Designing a nanobody against an N-acetyltransferase

The target is an N-acetyltransferase from Actinomycetes: MTSQGTEESGTSDVSVTNDEAGQQYTASLDGESVGTAAYERSGDSIVFTHTVVEPAAEGRGVGSALVRHALDEAREQQLTVVPKCQFVAAYIERHPEYQDLTN

The starting nanobody, numbered sequentially along its chain: DVQLQESGGGSVQAGGSLTLSCTASGLTDGQPGIGWYRQAPGKERELIATITRRGRAIYKDSVQGRFIITRDNTGDNTKSTVTLQMNRLKPEDTAVYYCNTLDLDEERETWGQGTRVTVSS

The predicted pose of the binder on its target:
Amino acid sequence: MTSQGTEESGTSDVSVTNDEAGQQYTASLDGESVGTAAYERSGDSIVFTHTVVEPAAEGRGVGSALVRHALDEAREQQLTVVPKCQFVAAYIERHPEYQDLTN
Amino acid sequence: DVQLQESGGGSVQAGGSLTLSCTASGLTDGQPGIGWYRQAPGKERELIATITRRGRAIYKDSVQGRFIITRDNTGDNTKSTVTLQMNRLKPEDTAVYYCNTLDLDEERETWGQGTRVTVSS
Repeated sequence: MTSQGTEESGTSDVSVTNDEAGQQYTASLDGESVGTAAYERSGDSIVFTHTVVEPAAEGRGVGSALVRHALDEAREQQLTVVPKCQFVAAYIERHPEYQDLTN
Repeated sequence: DVQLQESGGGSVQAGGSLTLSCTASGLTDGQPGIGWYRQAPGKERELIATITRRGRAIYKDSVQGRFIITRDNTGDNTKSTVTLQMNRLKPEDTAVYYCNTLDLDEERETWGQGTRVTVSS
């Protein structure tokens, strides 16, 4: 696409990283931290305890990107997911392909 | 808009039971679950039970087997009644209990006003 006048600033990719020292996934949008999903490791389980999306970033898919990334990593690491926060629990209810990660 | 109202709190002796109710209105497809949280004095608010639209219940370990969450969605999908039956209550269950729902698309939580539960030893 070479025309710059007709392309809107589209979806900014939400970037998610795992801050293992802080025990939380962190989401960034346009270079700014906009959300976190806190967890606690317990053996072969990962317990999601708290999910926060900054008010200015609400409704932009930040929470979904956070949780999708975290659940995909939990699957790759063969962890059992324990959703102790409402956001993760609600996300799994809407996306039942992740249900097999829970007991 | 989503509205939540808790009821049923009170004082009870250890070993007793209480039933809390949460009436919800204004629900959309964005709220697949309704949860109960509690906040004990000096503690952070914690999720203790949640129930999905399909009736799947998840419990915090400390209440598993003692608390029963149920959900009645009969009729209008914009309304729901969620009940938390609390059995074999212990002094450590003393807290303000809040019902909560999350709009997954707007990424915004809605809270009730809370209902106080006191368990005497």

All structures and effects described here come from computation, and none has been measured in an experiment.

Q: The first mutant changes the binder's Gly33 to Ala in CDR1, where the glycine only grazes the target's Gln86. What does an added methyl group do?

A: Predicted affinity rises, and this mutant becomes the parent, the design on which further substitutions are made. Ala33 rests against the target's Ala90, probably filling a small gap beside that helix.

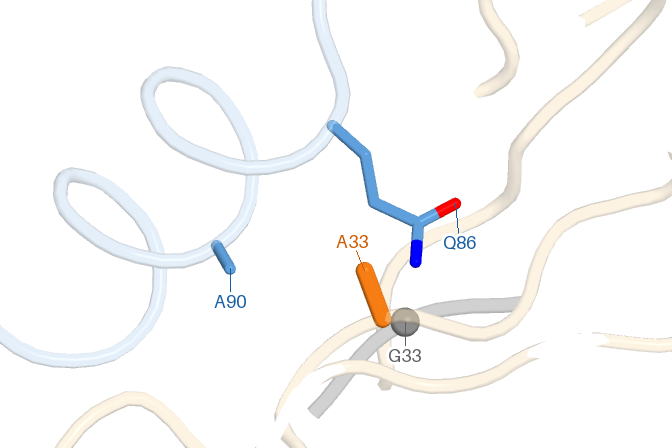
Gly33 to Ala near the target's Gln86 and Ala90, with the old side chain gray, the new one orange and target residues blue. Throughout, dashed lines are the polar contacts of just the one model drawn; some don't hold up in repeat predictions, and the text doesn't count them.

Q: The binder's Leu104, in CDR3, lies against the target's Phe87, Ala90, Tyr91 and Arg94. How does Leu104 to Val fare?

A: It scores below the parent and is dropped. Valine keeps the other contacts but misses Arg94. Elsewhere, the binder's Thr50 settles against the target's Gln86, while its Glu107 loses the target's Val53. Valine seems too short to fill the site.

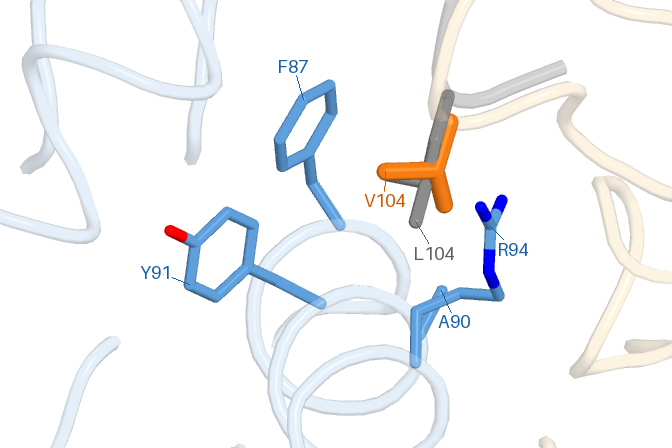
Leu104 to Val beside the target's Phe87, Ala90, Tyr91 and Arg94.

Q: In CDR2, the binder's Thr52 touches and hydrogen bonds to the target's Glu93; in CDR3, its Asp105 forms a salt bridge with the target's Arg94. What follows from Thr52 to Arg with Asp105 to Val?

A: Predicted affinity falls steeply, and the parent stays. The binder cannot be placed reliably on the target. Valine cannot make the salt bridge and arginine may be too bulky, but their effects cannot be separated.

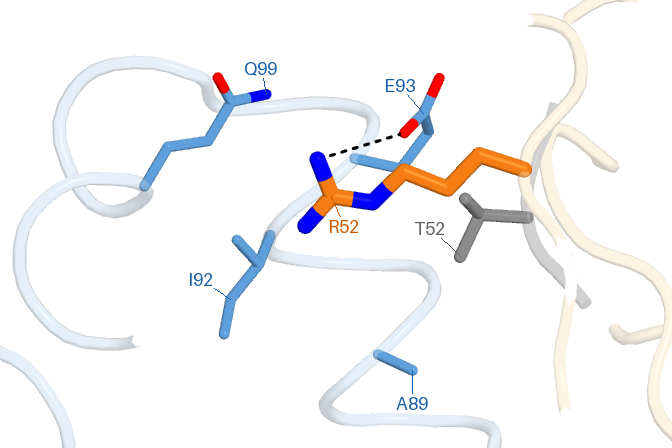
Thr52 to Arg near the target's Ala89, Ile92, Glu93 and Gln99.

Q: Take Leu104 to Ser with Glu106 to Ser. The leucine covers the target's patch around Phe87, and the glutamate, also in CDR3, makes a backbone-to-backbone hydrogen bond with the target's Gly59. What happens?

A: The mutant scores far below the parent, with no dependable binding position, and is discarded. Serine can still offer a backbone bond, so the lost nonpolar surface of leucine is the likelier cause, though that is not isolated here.

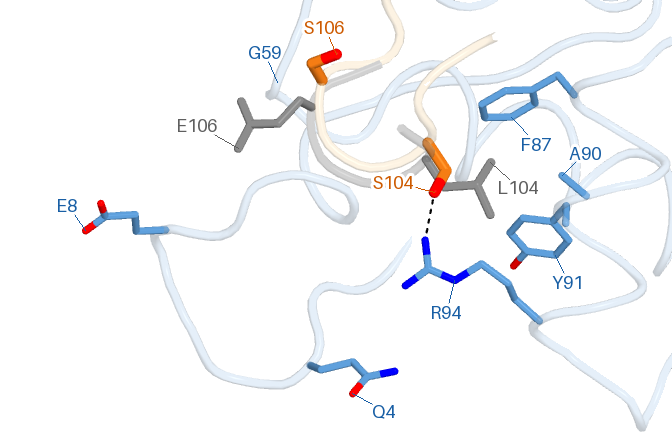
Leu104 to Ser and Glu106 to Ser, with target residues including Gly59, Phe87, Tyr91 and Arg94.

Q: The binder's Pro32, in CDR1, sits against the target's Ala90 and Glu93. Its Glu107, in CDR3, touches the target's Val53, Gly61 and Phe87 and hydrogen bonds to the backbone of Gly59, Val62 and Gly63. What about Pro32 to Tyr with Glu107 to Leu?

A: There is a large fall in predicted affinity, so neither is kept. How this mutant would dock is uncertain. A leucine side chain cannot form the glutamate's hydrogen bonds, and tyrosine may crowd the helix; either could be responsible.

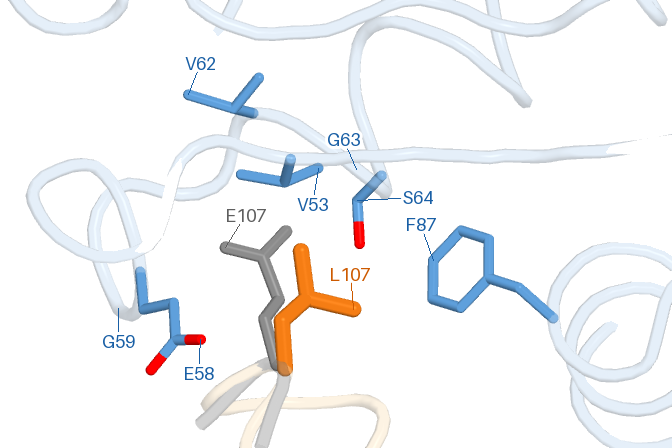
Glu107 to Leu near the target's Val53, Gly59, Val62, Gly63 and Phe87.

Q: The binder's Thr52 bonds to the target's Glu93, and its Leu104 meets the target's Phe87, Ala90, Tyr91 and Arg94. Where does Thr52 to Ile with Leu104 to Tyr score?

A: Far below the parent, which stands. No convincing arrangement of the complex emerges. Both side chains grow, so crowding is plausible, but the blame cannot be assigned to one.

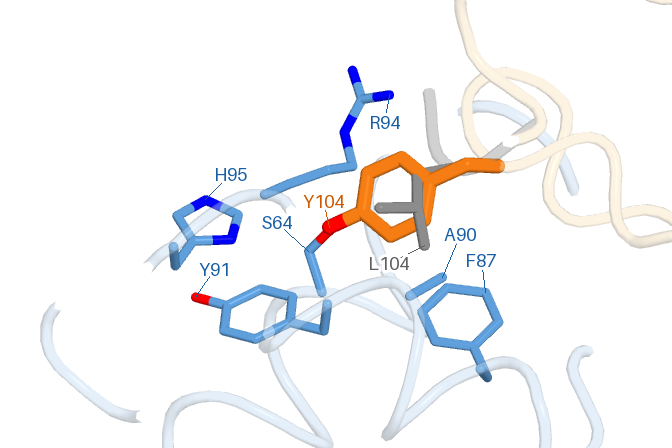
Leu104 to Tyr with target residues including Phe87, Ala90, Tyr91 and Arg94.

Q: The backbone of the binder's Tyr59, in CDR2, hydrogen bonds to the target's Lys84, while its Glu107 grips the target's backbone at Gly59, Val62 and Gly63. What comes of Tyr59 to Asn with Glu107 to Gln?

A: Predicted affinity falls sharply, and the pair is set aside. Asn59 only brushes Lys84. Gln107 keeps the bond to Gly63 and the contact with the target's Phe87, but loses the rest. A carboxylate probably suits these backbone NH groups at the start of a helix better than an amide does, although the loss at Lys84 may matter too.

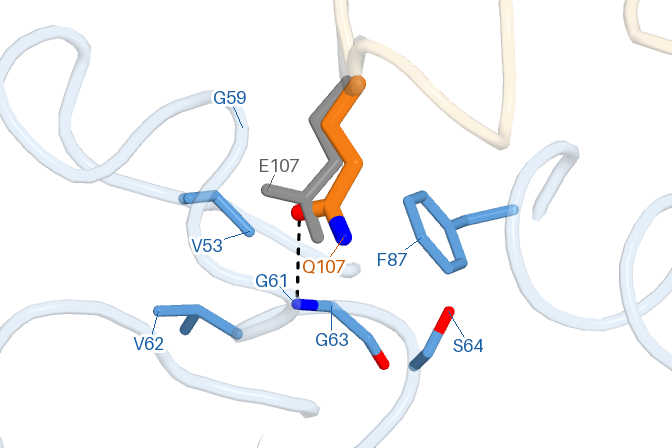
Glu107 to Gln with target residues including Gly59, Val62, Gly63 and Phe87.

Q: The binder's Gly30, in CDR1, has only slight contact with the target's Arg94. Does Gly30 to Ser make a difference?

A: Yes, it scores above the parent and takes its place. Ser30 still just skims Arg94, and the binder's Thr50 loses its hydrogen bond to the target's Gln86, so the contacts do not explain the gain.

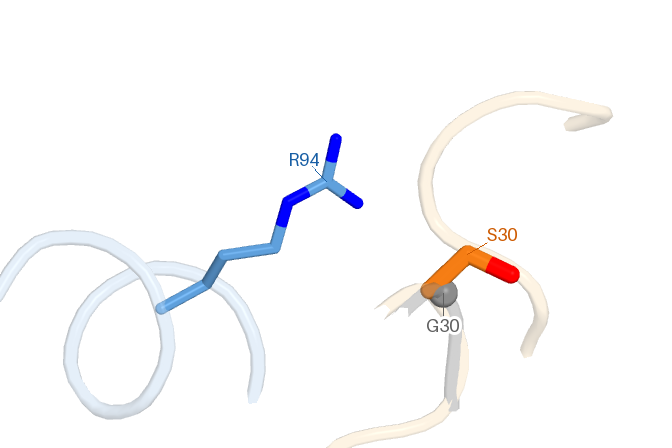
Gly30 to Ser beside the target's Arg94.

Q: Consider Leu104 to Phe, where the leucine lies among the target's Phe87, Ala90, Tyr91 and Arg94. How does an aromatic ring compare?

A: Predicted affinity falls a long way, and leucine stays. The ring reaches the same residues, but the binder's Ala33 loses the target's Ala90, and its Leu102 loses the target's Gln86. The extra bulk may be pushing neighboring parts of the binder off the helix.

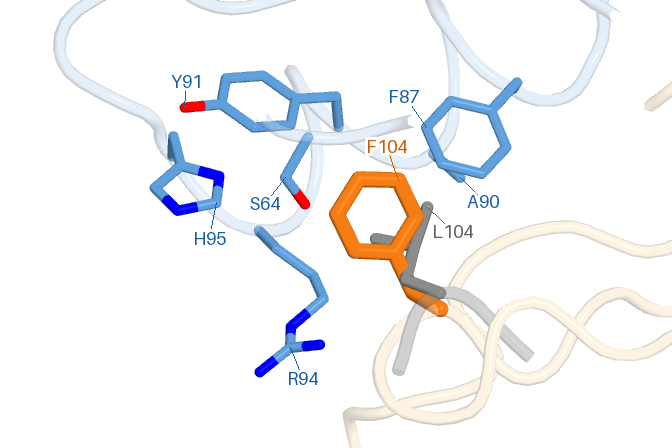
Leu104 to Phe with target residues including Phe87, Ala90, Tyr91 and Arg94.

Q: The binder's Arg54, in CDR2, holds the target's Glu93 through a salt bridge, close contact and hydrogen bonds involving both backbones. What if Arg54 to His accompanies Leu104 to Trp, at the target's Phe87 patch?

A: This mutant lands far below the parent and is rejected. Its position on the target is unresolved. Given the phenylalanine result, an oversized tryptophan is a reasonable suspect, though histidine may contribute.

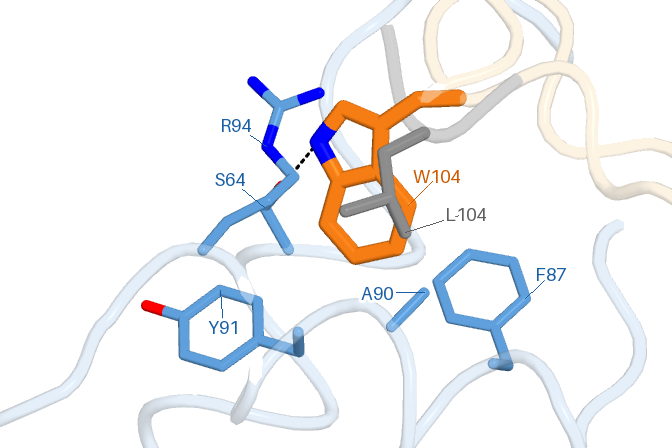
Leu104 to Trp near the target's Ser64, Phe87, Ala90, Tyr91 and Arg94.

Q: Leu104 to Gln puts a polar side chain of similar size where leucine touches the target's Phe87, Ala90, Tyr91 and Arg94. What is the effect?

A: A steep fall in predicted affinity leaves the parent in place. Yet glutamine keeps those contacts and hydrogen bonds to the backbone of Phe87 and Tyr91. The binder's Asp29 and Pro32 also gain contacts with the target's Arg94, and its Ala33 with the target's Gln86, which its Leu102 loses. Burying a polar amide probably costs more than these additions repay.

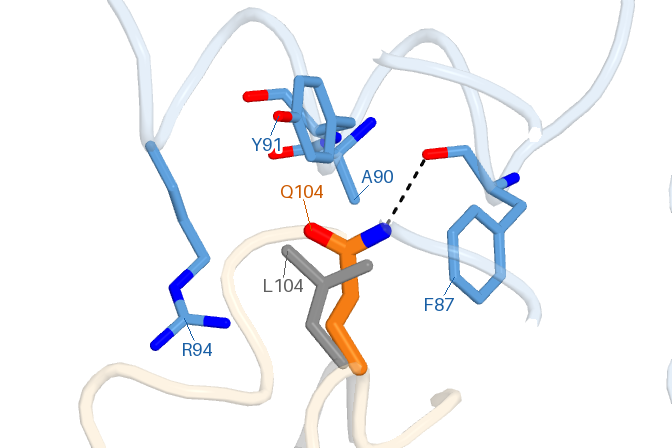
Leu104 to Gln beside the target's Phe87, Ala90, Tyr91 and Arg94.

Q: The binder's Ile34, in CDR1, lightly brushes the target's Gln86. What does Ile34 to Val do?

A: Predicted affinity is essentially unchanged, and the parent is retained. Val34 has no lasting contact with the target. The binder's Asp29 gains a salt bridge to the target's Arg94 and its Ile58 meets the target's Ala89, without net benefit. Position 34 appears peripheral.

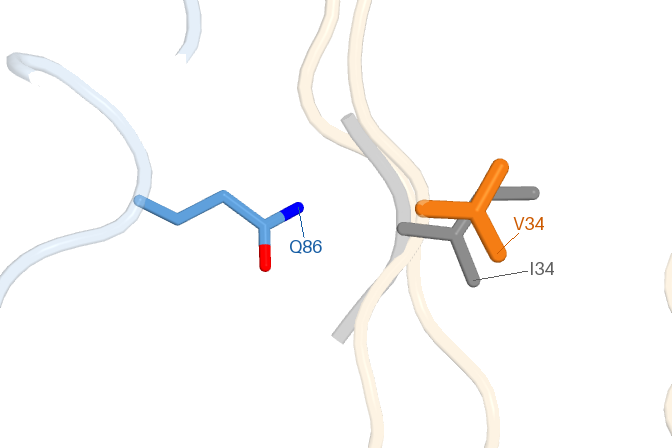
Ile34 to Val near the target's Gln86.

Q: In this parent, the binder's Thr50, in CDR2, is only loosely in touch with the target's Gln86 and Ala89. How does Thr50 to Asn score?

A: About level with the parent, so it is not carried forward. Asn50 hydrogen bonds to Gln86, but that bond may simply replace similar ones with water.

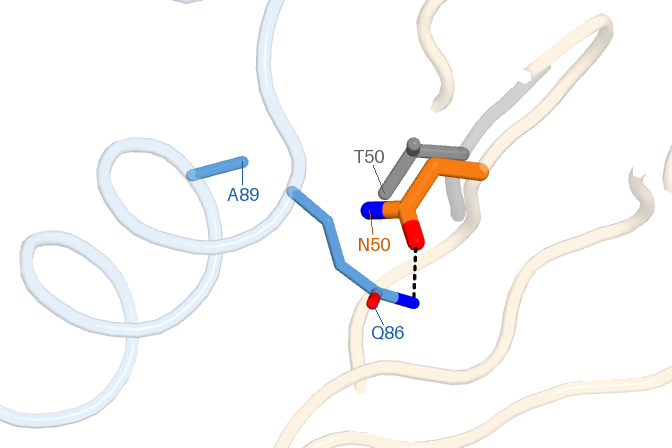
Thr50 to Asn near the target's Gln86 and Ala89.

Q: The binder's Arg54 has its salt bridge, hydrogen bonds and close contact with the target's Glu93. What results from Arg54 to Ser?

A: Predicted affinity holds about steady, and the parent keeps its arginine. Serine bonds to Glu93 through both backbone and side chain. The salt bridge therefore seems dispensable, at least when a hydrogen bond replaces it.

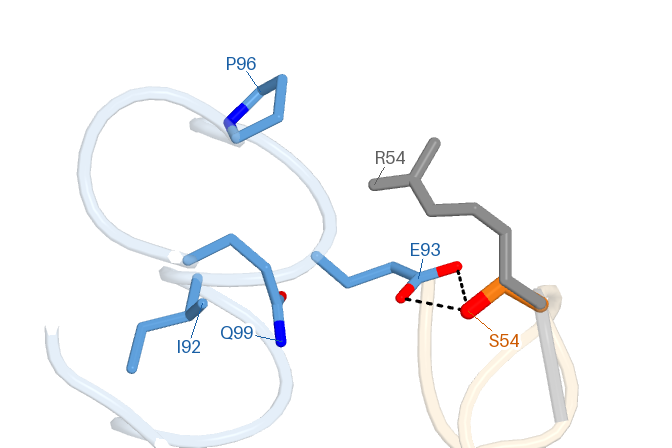
Arg54 to Ser near the target's Ile92, Glu93, Pro96 and Gln99.

Q: The binder's Thr52 touches and bonds to the target's Glu93, and its Leu102, in CDR3, rests on the target's Gln86 and Phe87. What about Thr52 to Val with Leu102 to Val?

A: Predicted affinity rises, making this the new parent. Val52 gives up the hydrogen bond but lies against both Glu93 and the target's Ala89, while Val102 keeps leucine's partners. Compact nonpolar side chains may fit this helix face more snugly, though neither substitution can be credited alone.

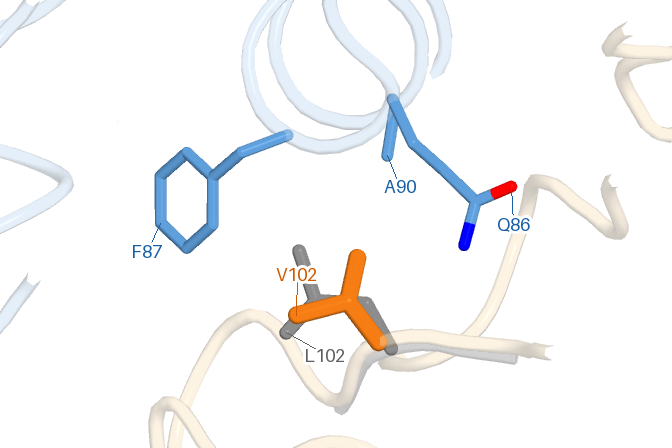
Leu102 to Val beside the target's Gln86, Phe87 and Ala90.

Q: Leu104 to Lys brings a positive charge to where leucine meets the target's Phe87, Ala90, Tyr91 and Arg94. How does it compare?

A: The mutant scores far below the parent and is not kept. No trustworthy binding geometry is found. A charge is probably unwelcome on this largely nonpolar patch, especially beside the positive Arg94.

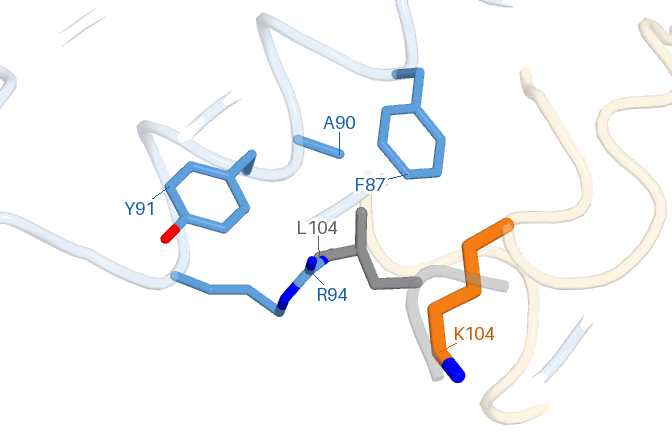
Leu104 to Lys near the target's Phe87, Ala90, Tyr91 and Arg94.

The best design carries Gly30 to Ser, Gly33 to Ala, Thr52 to Val and Leu102 to Val. Its predicted affinity is far above that of the starting nanobody, and its interface is modelled with confidence.

Its sequence is: DVQLQESGGGSVQAGGSLTLSCTASGLTDSQPAIGWYRQAPGKERELIATIVRRGRAIYKDSVQGRFIITRDNTGDNTKSTVTLQMNRLKPEDTAVYYCNTVDLDEERETWGQGTRVTVSS

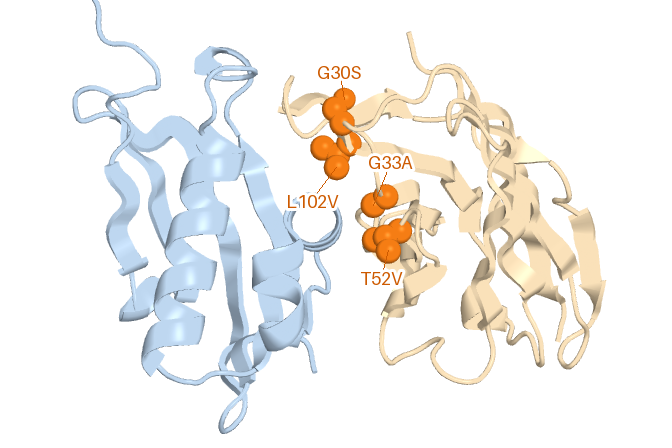
The whole final complex, with the target pale blue, the binder pale orange and the side chains that differ from the start as orange spheres.

What does this target want from a binder? The predictions favor a close, nonpolar fit along its helix from Gln86 to Arg94. Binder position 104 suits leucine: shorter valine loses ground, and aromatic, polar or charged replacements, alone or in pairs, lose much more. Around it, they favor the small side chains of Ala33 and the Val52 and Val102 pair, along with Ser30, whose benefit is unexplained.

The favored design also keeps Glu107 against the target's backbone at Gly59, Val62 and Gly63, Asp105 against the target's Arg94, Pro32 on the helix, and the backbone bonds of Tyr59 and Glu106 to the target's Lys84 and Gly59. Mutants altering these all score far lower, but each carries a second substitution, so their individual importance is less certain. Binder positions 34, 50 and 54 tolerate valine, asparagine and serine, respectively. Above all, the predictions argue against adding bulk or charge at the target's Phe87 patch, or trading nonpolar fit there for extra hydrogen bonds.